Client: The target is a PAS domain-containing protein from Gammaproteobacteria: MNALDRSMAIVELGLDGKVIRANDNFLRIMGYRAEQILGVAHSDLCPTALVRSSAYNEFWGRLRAGEFVSGTFQRIGADGRKVWLEASYSPVMDEQGKVCKVVKFALDVTQKVLQDAEANSKLNALD

The starting nanobody, numbered sequentially, is: QVQLQESGGGLVQPGGSLRLSCAASGTISSILALGWYRQAPGKERELVASIFRNGSTSYAESVEGRFTISRDNVKNTLYLQMNSLKPEDTAMYYCRDIREDSWGQGTQVTVSS

Predicted structure:
Amino acid sequence: MNALDRSMAIVELGLDGKVIRANDNFLRIMGYRAEQILGVAHSDLCPTALVRSSAYNEFWGRLRAGEFVSGTFQRIGADGRKVWLEASYSPVMDEQGKVCKVVKFALDVTQKVLQDAEANSKLNALD
Amino acid sequence: QVQLQESGGGLVQPGGSLRLSCAASGTISSILALGWYRQAPGKERELVASIFRNGSTSYAESVEGRFTISRDNVKNTLYLQMNSLKPEDTAMYYCRDIREDSWGQGTQVTVSS
Repeated sequence: MNALDRSMAIVELGLDGKVIRANDNFLRIMGYRAEQILGVAHSDLCPTALVRSSAYNEFWGRLRAGEFVSGTFQRIGADGRKVWLEASYSPVMDEQGKVCKVVKFALDVTQKVLQDAEANSKLNALD
Repeated sequence: QVQLQESGGGLVQPGGSLRLSCAASGTISSILALGWYRQAPGKERELVASIFRNGSTSYAESVEGRFTISRDNVKNTLYLQMNSLKPEDTAMYYCRDIREDSWGQGTQVTVSS
């Protein structure tokens, strides 16, 4: 187990979009037990509005084509809580040079997102 | 989108039992997690029980041992069996897919002496 595994949330995803593996940090942040999330679709962890969007299909299209994707994403935890992840998705190639899976590295930025939103709301209200 | 409709609430004496039902308009076997929530007067809604696609369940500490969540994937119905009811269990009860933000009408449970 390396230093990244202890400091970051890590998820391995198949090209079918299903969770192959998730480390303890990811499970804790999202509120799942391992048996509840292995084999679950990545779309099951996303807000339904996003999953229905063309942006979601384009996101997976980019990953399957071998493109790295990063950003700040909202996800849905096991009890329905909204979690904000600053994440990078890295396609992994097989021996033939074809994408075979995707590794996600993520940090929980929920408190920062909430604090920034509160600060902006207070500034707007002072006028 | 699967629509969920609560029923089975009512007036019951302390120590009594009720079974709540949540009828779905479509297939529920693929939903990652379904939950029963409740809201007592003057309090926030709270999750009291959940059931996951793999069959595992979770309960709030206040209801563990007394409430049982279950589902029937053939009838597309979620249940909450509530035993040993207490006045503190009086609330409007709602069922929901944990990913959705909308709430149904709910079903009232009143436990009175």

Consultant: Every structure here, and every gain, loss or tie in binding, is a computational estimate rather than a measurement.

Client: The binder's Arg99, in CDR3, hydrogen-bonds to the target's Ser43 and Cys46 backbone, touches Thr48 and Ile76, and forms a salt bridge with Asp44. Does R99K weaken the interaction?

Consultant: No, the predicted interaction tightens, so this becomes the parent sequence. Lysine keeps the backbone hydrogen bonds and touches Asp44 and Ile76, but loses the salt bridge and Thr48 contact. Its compact amine may fit among the backbone carbonyls better than arginine's broad tip.

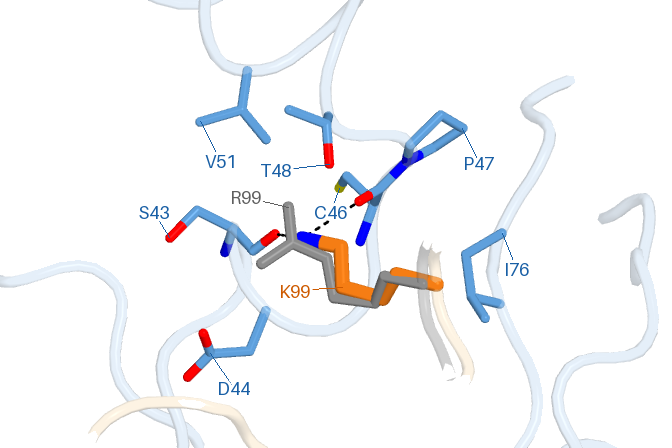
R99K near the target's Ser43, Asp44 and Cys46, with the old side chain gray, the new one orange and target residues blue. Throughout, dashed lines are the polar contacts of just the one model drawn; the text goes by what most predictions agree on, which may be fewer bonds.

Client: The binder's Leu32, in CDR1, rests against the target's Tyr32, Val40 and Asp44, while Phe52, in CDR2, meets Tyr32, Gln36 and Ala78. Is the L32I, F52T mutant stronger or weaker than the parent sequence?

Consultant: Much weaker, by prediction, with no reliable binding arrangement. Both residues border the target's Tyr32, so reshaping one and shrinking the other may leave it poorly covered.

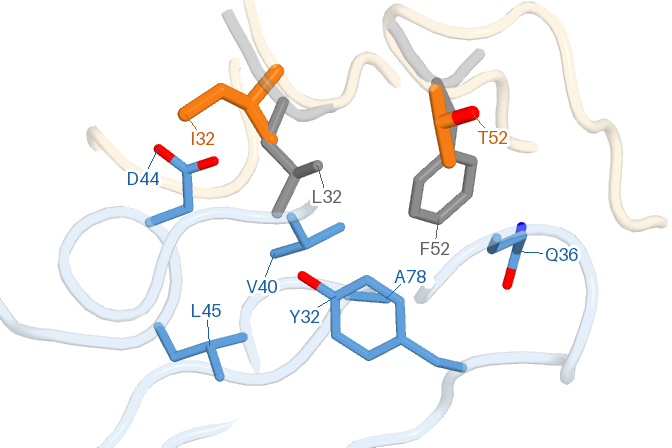
L32I and F52T beside the target's Tyr32, Gln36 and Val40.

Client: The binder's Arg53, in CDR2, pairs with the target's Asp44, and Ile98, in CDR3, touches Ala78. Is it correct that R53G with I98V outperforms the parent sequence?

Consultant: Incorrect; it is predicted to underperform. Gly53 makes no lasting contact and Val98 meets Asp79. The binder shifts, gaining contacts with the target's Leu38, Val40 and Pro47 while its framework loses hold of Asp79. The missing salt bridge is a plausible cause, though neither mutation is isolated.

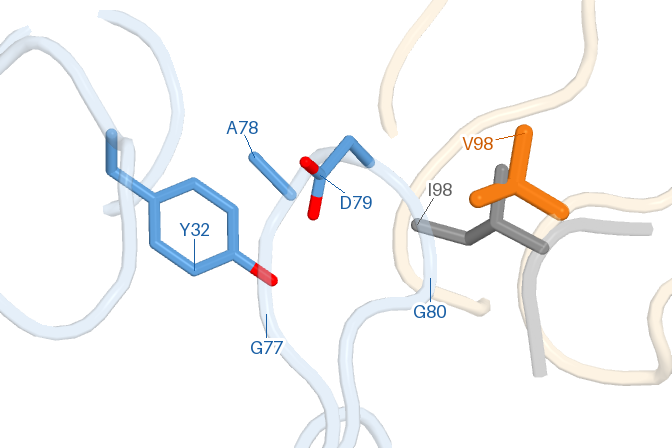
I98V near the target's Ala78, Asp79 and Gly80.

Client: What's the binding outcome of L32K with R53G, replacing the leucine on the target's Tyr32 and Val40 and the arginine paired with Asp44?

Consultant: A large predicted reduction, and no dependable model of the complex. Putting a charge against a mostly nonpolar patch probably compounds the loss of the salt bridge.

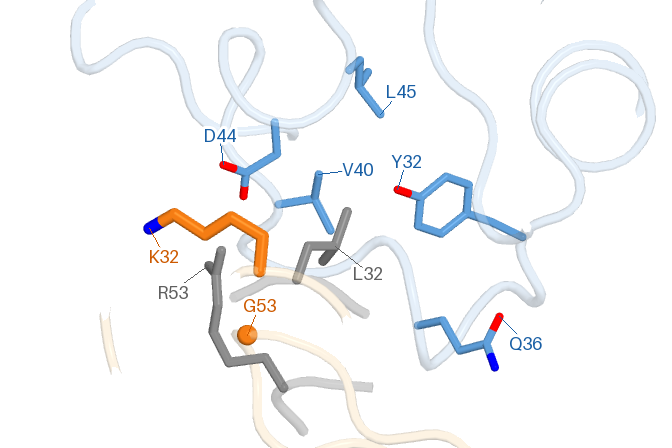
L32K and R53G near the target's Tyr32, Val40 and Asp44.

Client: Is the binder improved by L32F with I98V? Leu32 still lies on the target's Tyr32, Val40 and Asp44, and Ile98 on Ala78.

Consultant: It appears so in the predictions, and both mutations enter the parent sequence. Phe32 keeps leucine's partners and reaches the target's Leu45, while Val98 only grazes the stretch from Ile76 to Gly80. The binder's Ser56 gains a hydrogen bond to Arg33, and Phe52 leaves Ala78. The ring may fill the nonpolar patch better, but the credit belongs to the pair.

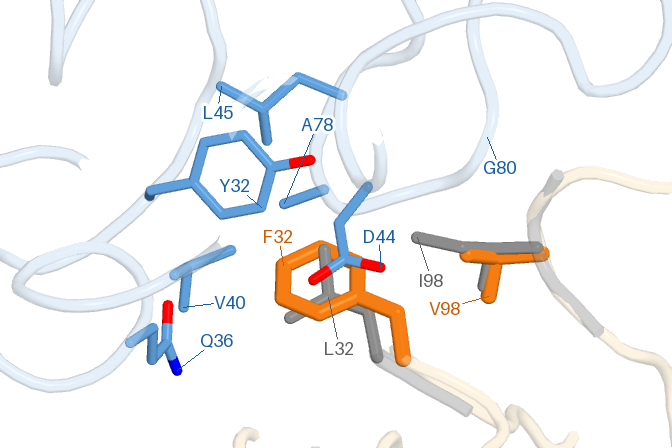
L32F and I98V with the target's Tyr32, Val40, Leu45 and Ala78.

Client: The binder's Phe32 now covers that patch, and Phe52 touches the target's Tyr32 and Gln36. F32L with F52T: keep or toss?

Consultant: Toss; predicted binding worsens sharply. Leu32 loses the target's Leu45, Thr52 retains only Gln36, and the binder's Ser58 loses its hydrogen bonds to Arg33 and Gln36. The smaller side chains seem to leave the patch underfilled.

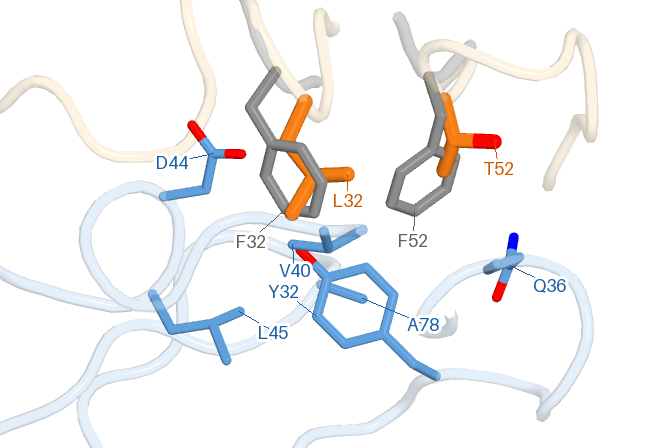
F32L and F52T around the target's Tyr32, Gln36 and Leu45.

Client: F32M with F52S replaces the same two rings flanking the target's Tyr32. Does that weaken the interaction?

Consultant: Yes, greatly, according to the model. The binder shifts: Met32 touches the target's Asp44 and Ala78, Ser52 finds no steady partner, and hydrogen bonds to Arg33, Glu35 and Asp79 disappear. Neither replacement reaches Tyr32, suggesting that the rings help position the whole binder.

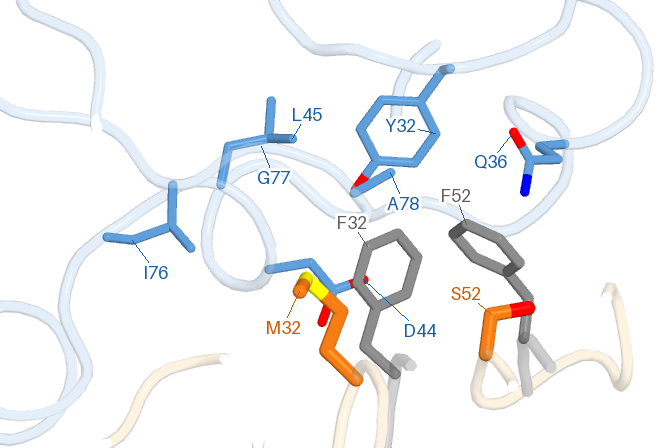
F32M and F52S near the target's Tyr32, Asp44 and Ala78.

Client: The binder's Arg53 pairs with the target's Asp44, and Glu100, in CDR3, brushes Thr48. Do R53Y and E100N make a stronger binder or a weaker one?

Consultant: A far weaker one is predicted. Tyr53 touches the target's Val40 and hydrogen-bonds to the Ala41 backbone, and Asn100 bonds to Thr48. But the salt bridge goes, along with the binder's Tyr37 and Leu47 contacts to Asp79. Every mutant lacking Arg53 has lost ground, hinting that its charge matters, though it never changes alone.

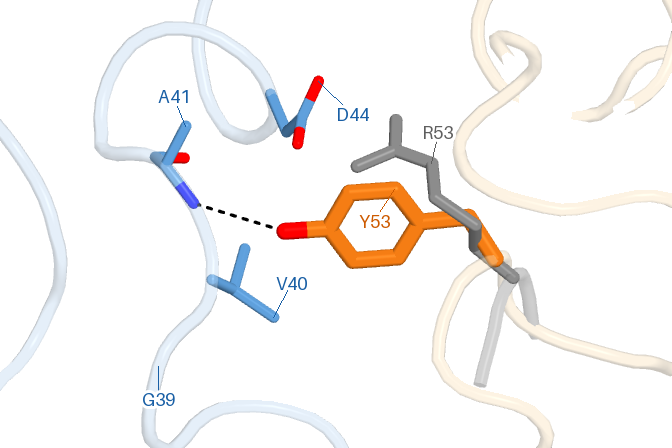
R53Y beside the target's Val40, Ala41 and Asp44.

Client: The binder's Thr57, in CDR2, hydrogen-bonds through its backbone to the target's Arg33. Is it correct that T57E outperforms the parent sequence?

Consultant: Incorrect; predicted performance is on par, and threonine stays. Glu57 makes the same backbone bond, which probably explains why the side chain matters little.

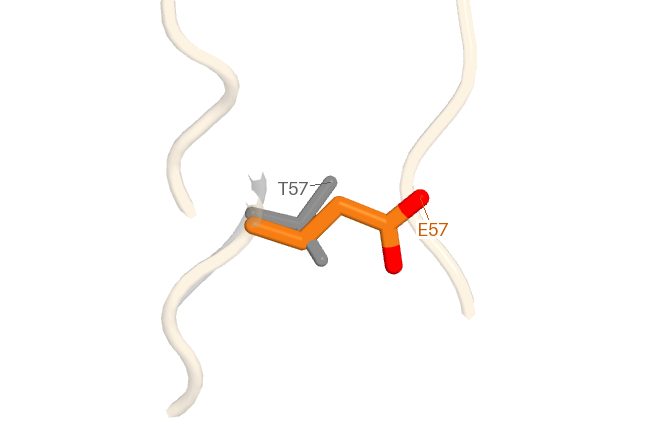
T57E, with no target residue close enough to be drawn.

Client: The binder's Ala33, in CDR1, has no steady contact, and Glu100 only skims the target's Thr48. What's the binding outcome of A33I with E100K?

Consultant: A predicted improvement, and both join the parent sequence. Ile33 reaches the target's Ala78, while Lys100 has no lasting partner. Isoleucine may fill a gap, and lysine may suit the acidic surroundings at a distance, but their contributions can't be separated.

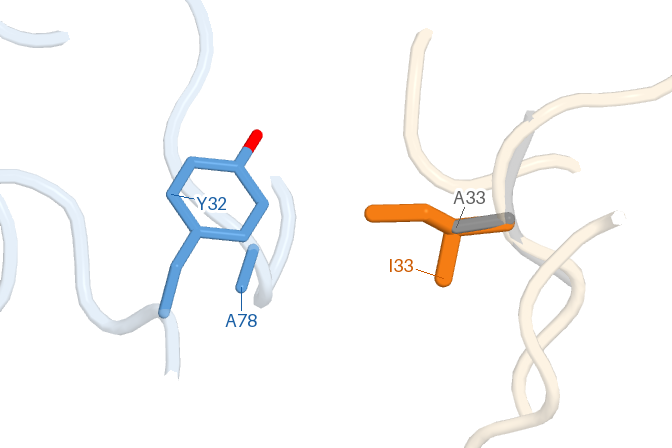
A33I near the target's Tyr32 and Ala78.

Client: The binder's Ser58, in CDR2, hydrogen-bonds to the target's Arg33 and Gln36, and Asp101, in CDR3, forms a salt bridge with Lys82. Is the binder improved by S58E with D101G?

Consultant: It appears not; predicted binding falls steeply. Glu58 pairs with Arg33 and still bonds to Gln36, but Gly101 abandons Lys82. The binder's Thr57 and Tyr37 also lose their hydrogen bonds to Arg33 and Asp79. The new salt bridge apparently cannot cover those losses.

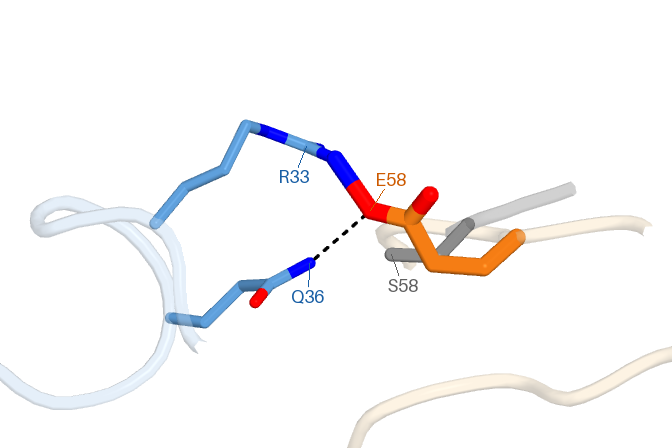
S58E beside the target's Arg33 and Gln36.

Client: Ser58 bonds to the target's Arg33 and Gln36, and the binder's Val98 now sits against Gly80. S58E with V98L: keep or toss?

Consultant: Toss; modelled binding is far worse. Glu58 again pairs with Arg33, and again Thr57 loses its bond there. Leu98 touches the target's Asp79 and Gly80, while the binder's Lys99 leaves Ile76. Glutamate may disturb the hydrogen-bond network and leucine may crowd the neighboring lysine; either could be responsible.

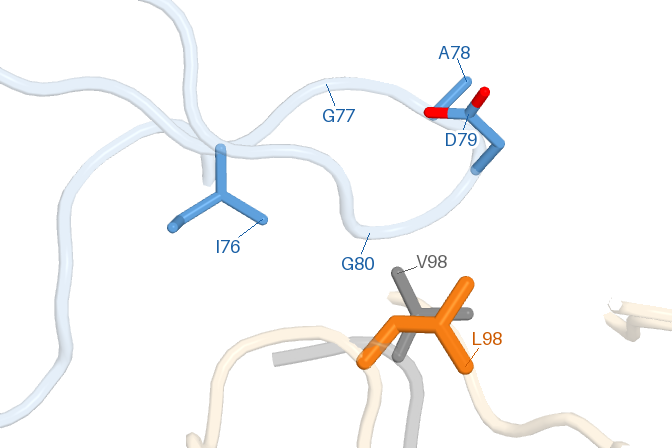
V98L near the target's Ile76, Asp79 and Gly80.

Client: The binder's Phe52 contacts the target's Tyr32 and Gln36, and Asp101 pairs with Lys82. Does F52L with D101N weaken the interaction?

Consultant: Yes, the predicted weakening is large. Leu52 keeps only Gln36, and neutral Asn101 hardly reaches Lys82. The binder's Ile33 picks up Tyr32, but hydrogen bonds to the target's Glu35 and Ser43 vanish. Similar-looking replacements seem unable to stand in for the ring and the charge.

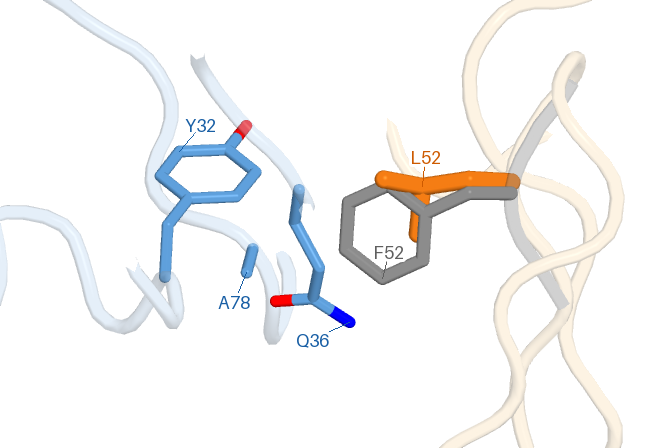
F52L with the target's Tyr32, Gln36 and Ala78.

Client: D101W alone replaces the aspartate paired with the target's Lys82. Stronger or weaker than the parent sequence?

Consultant: Weaker, in the model. Tryptophan lies against Lys82 but cannot form a salt bridge. This single mutation suggests that the lysine is better served by an opposite charge than by a broad nonpolar surface.

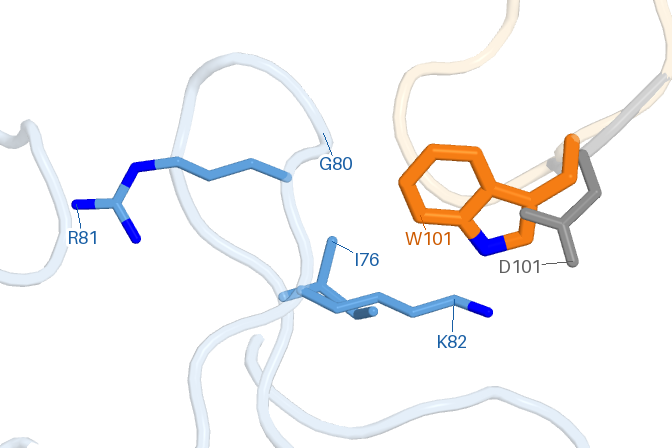
D101W beside the target's Ile76, Gly80 and Lys82.

Client: Is it correct that F52V, changing only the ring against the target's Tyr32 and Gln36, outperforms the parent sequence?

Consultant: Incorrect; it is predicted to underperform badly. Val52 touches Gln36 but not Tyr32. The binder's Ser56 trades Arg33 for Glu35, and the framework contacts with Asp79 go. Losing Phe52 is thus costly by itself, probably because valine is too short to reach the tyrosine and brace the interface.

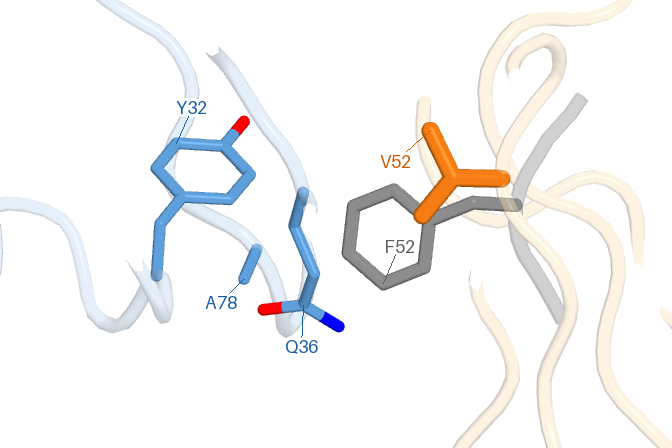
F52V near the target's Tyr32, Gln36 and Ala78.

Client: What's the binding outcome of F52I with S58G, replacing that ring and the serine bonded to the target's Arg33 and Gln36?

Consultant: A severe predicted reduction, with no trustworthy placement on the target. Isoleucine presumably shares the shortcoming of the other nonaromatic replacements, and glycine has no hydroxyl to offer, though its share of the loss is unknown.

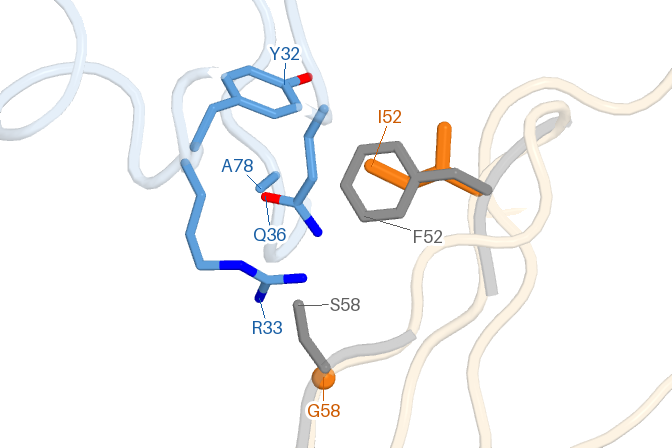
F52I and S58G near the target's Tyr32, Arg33 and Gln36.

Client: The binder's Phe32 meets the target's Tyr32, Val40, Asp44 and Leu45, and Ile33 meets Ala78. Is the binder improved by F32W with I33F?

Consultant: It appears not; predicted binding is much worse, and no convincing complex emerges. Enlarging both neighbors may overfill the space, though there are no reliable contacts to confirm that.

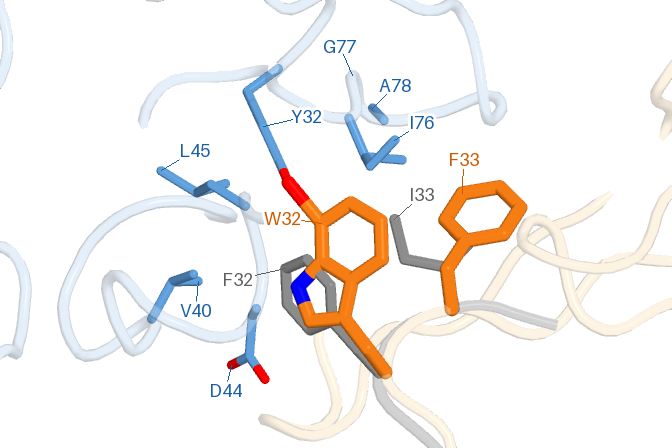
F32W and I33F near the target's Tyr32, Leu45 and Ala78.

Client: Which design comes out best overall?

Consultant: The one carrying L32F, A33I, I98V, R99K and E100K. It is predicted to bind far better than the starting nanobody, with a confidently modelled interface. Its sequence is: QVQLQESGGGLVQPGGSLRLSCAASGTISSIFILGWYRQAPGKERELVASIFRNGSTSYAESVEGRFTISRDNVKNTLYLQMNSLKPEDTAMYYCRDVKKDSWGQGTQVTVSS

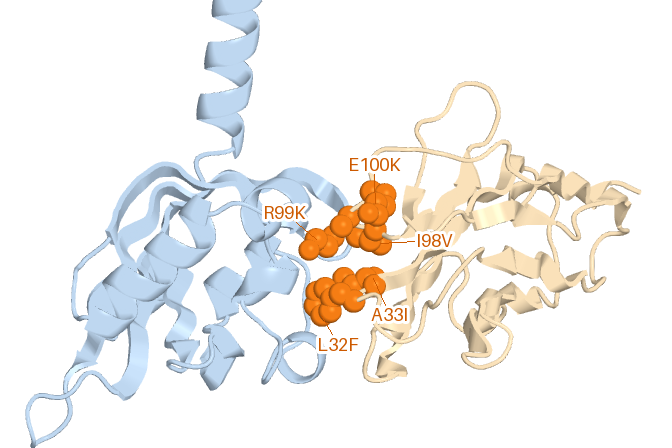
The whole final complex, with the target pale blue, the binder pale orange and side chains that differ from the start as orange spheres.

Client: What does this target want from a binder?

Consultant: The predictions favor phenylalanines at binder positions 32 and 52, covering the target's Tyr32 and its neighbors, with isoleucine at 33 against Ala78 and valine at 98 beside Gly80. The evidence is firmest for Phe52; the other three changed only in combinations.

Around that core, they favor lysine at 99 for the target's Ser43, Asp44 and Cys46 backbone, aspartate at 101 for Lys82, and probably arginine at 53 for Asp44. The binder's small polar Asn54, Ser56 and Ser58 supply hydrogen bonds to Glu35, Arg33 and Gln36, while its framework Tyr37 and Leu47 hold Asp79. Position 57 works through its backbone and tolerates glutamate.

They disfavor smaller, nonaromatic residues at 52, enlarging 32 and 33 together beyond phenylalanine and isoleucine, and giving up the salt bridges at 53 or 101. Glutamate at 58 also warrants caution: both mutants carrying it gain a salt bridge yet are predicted to bind far worse.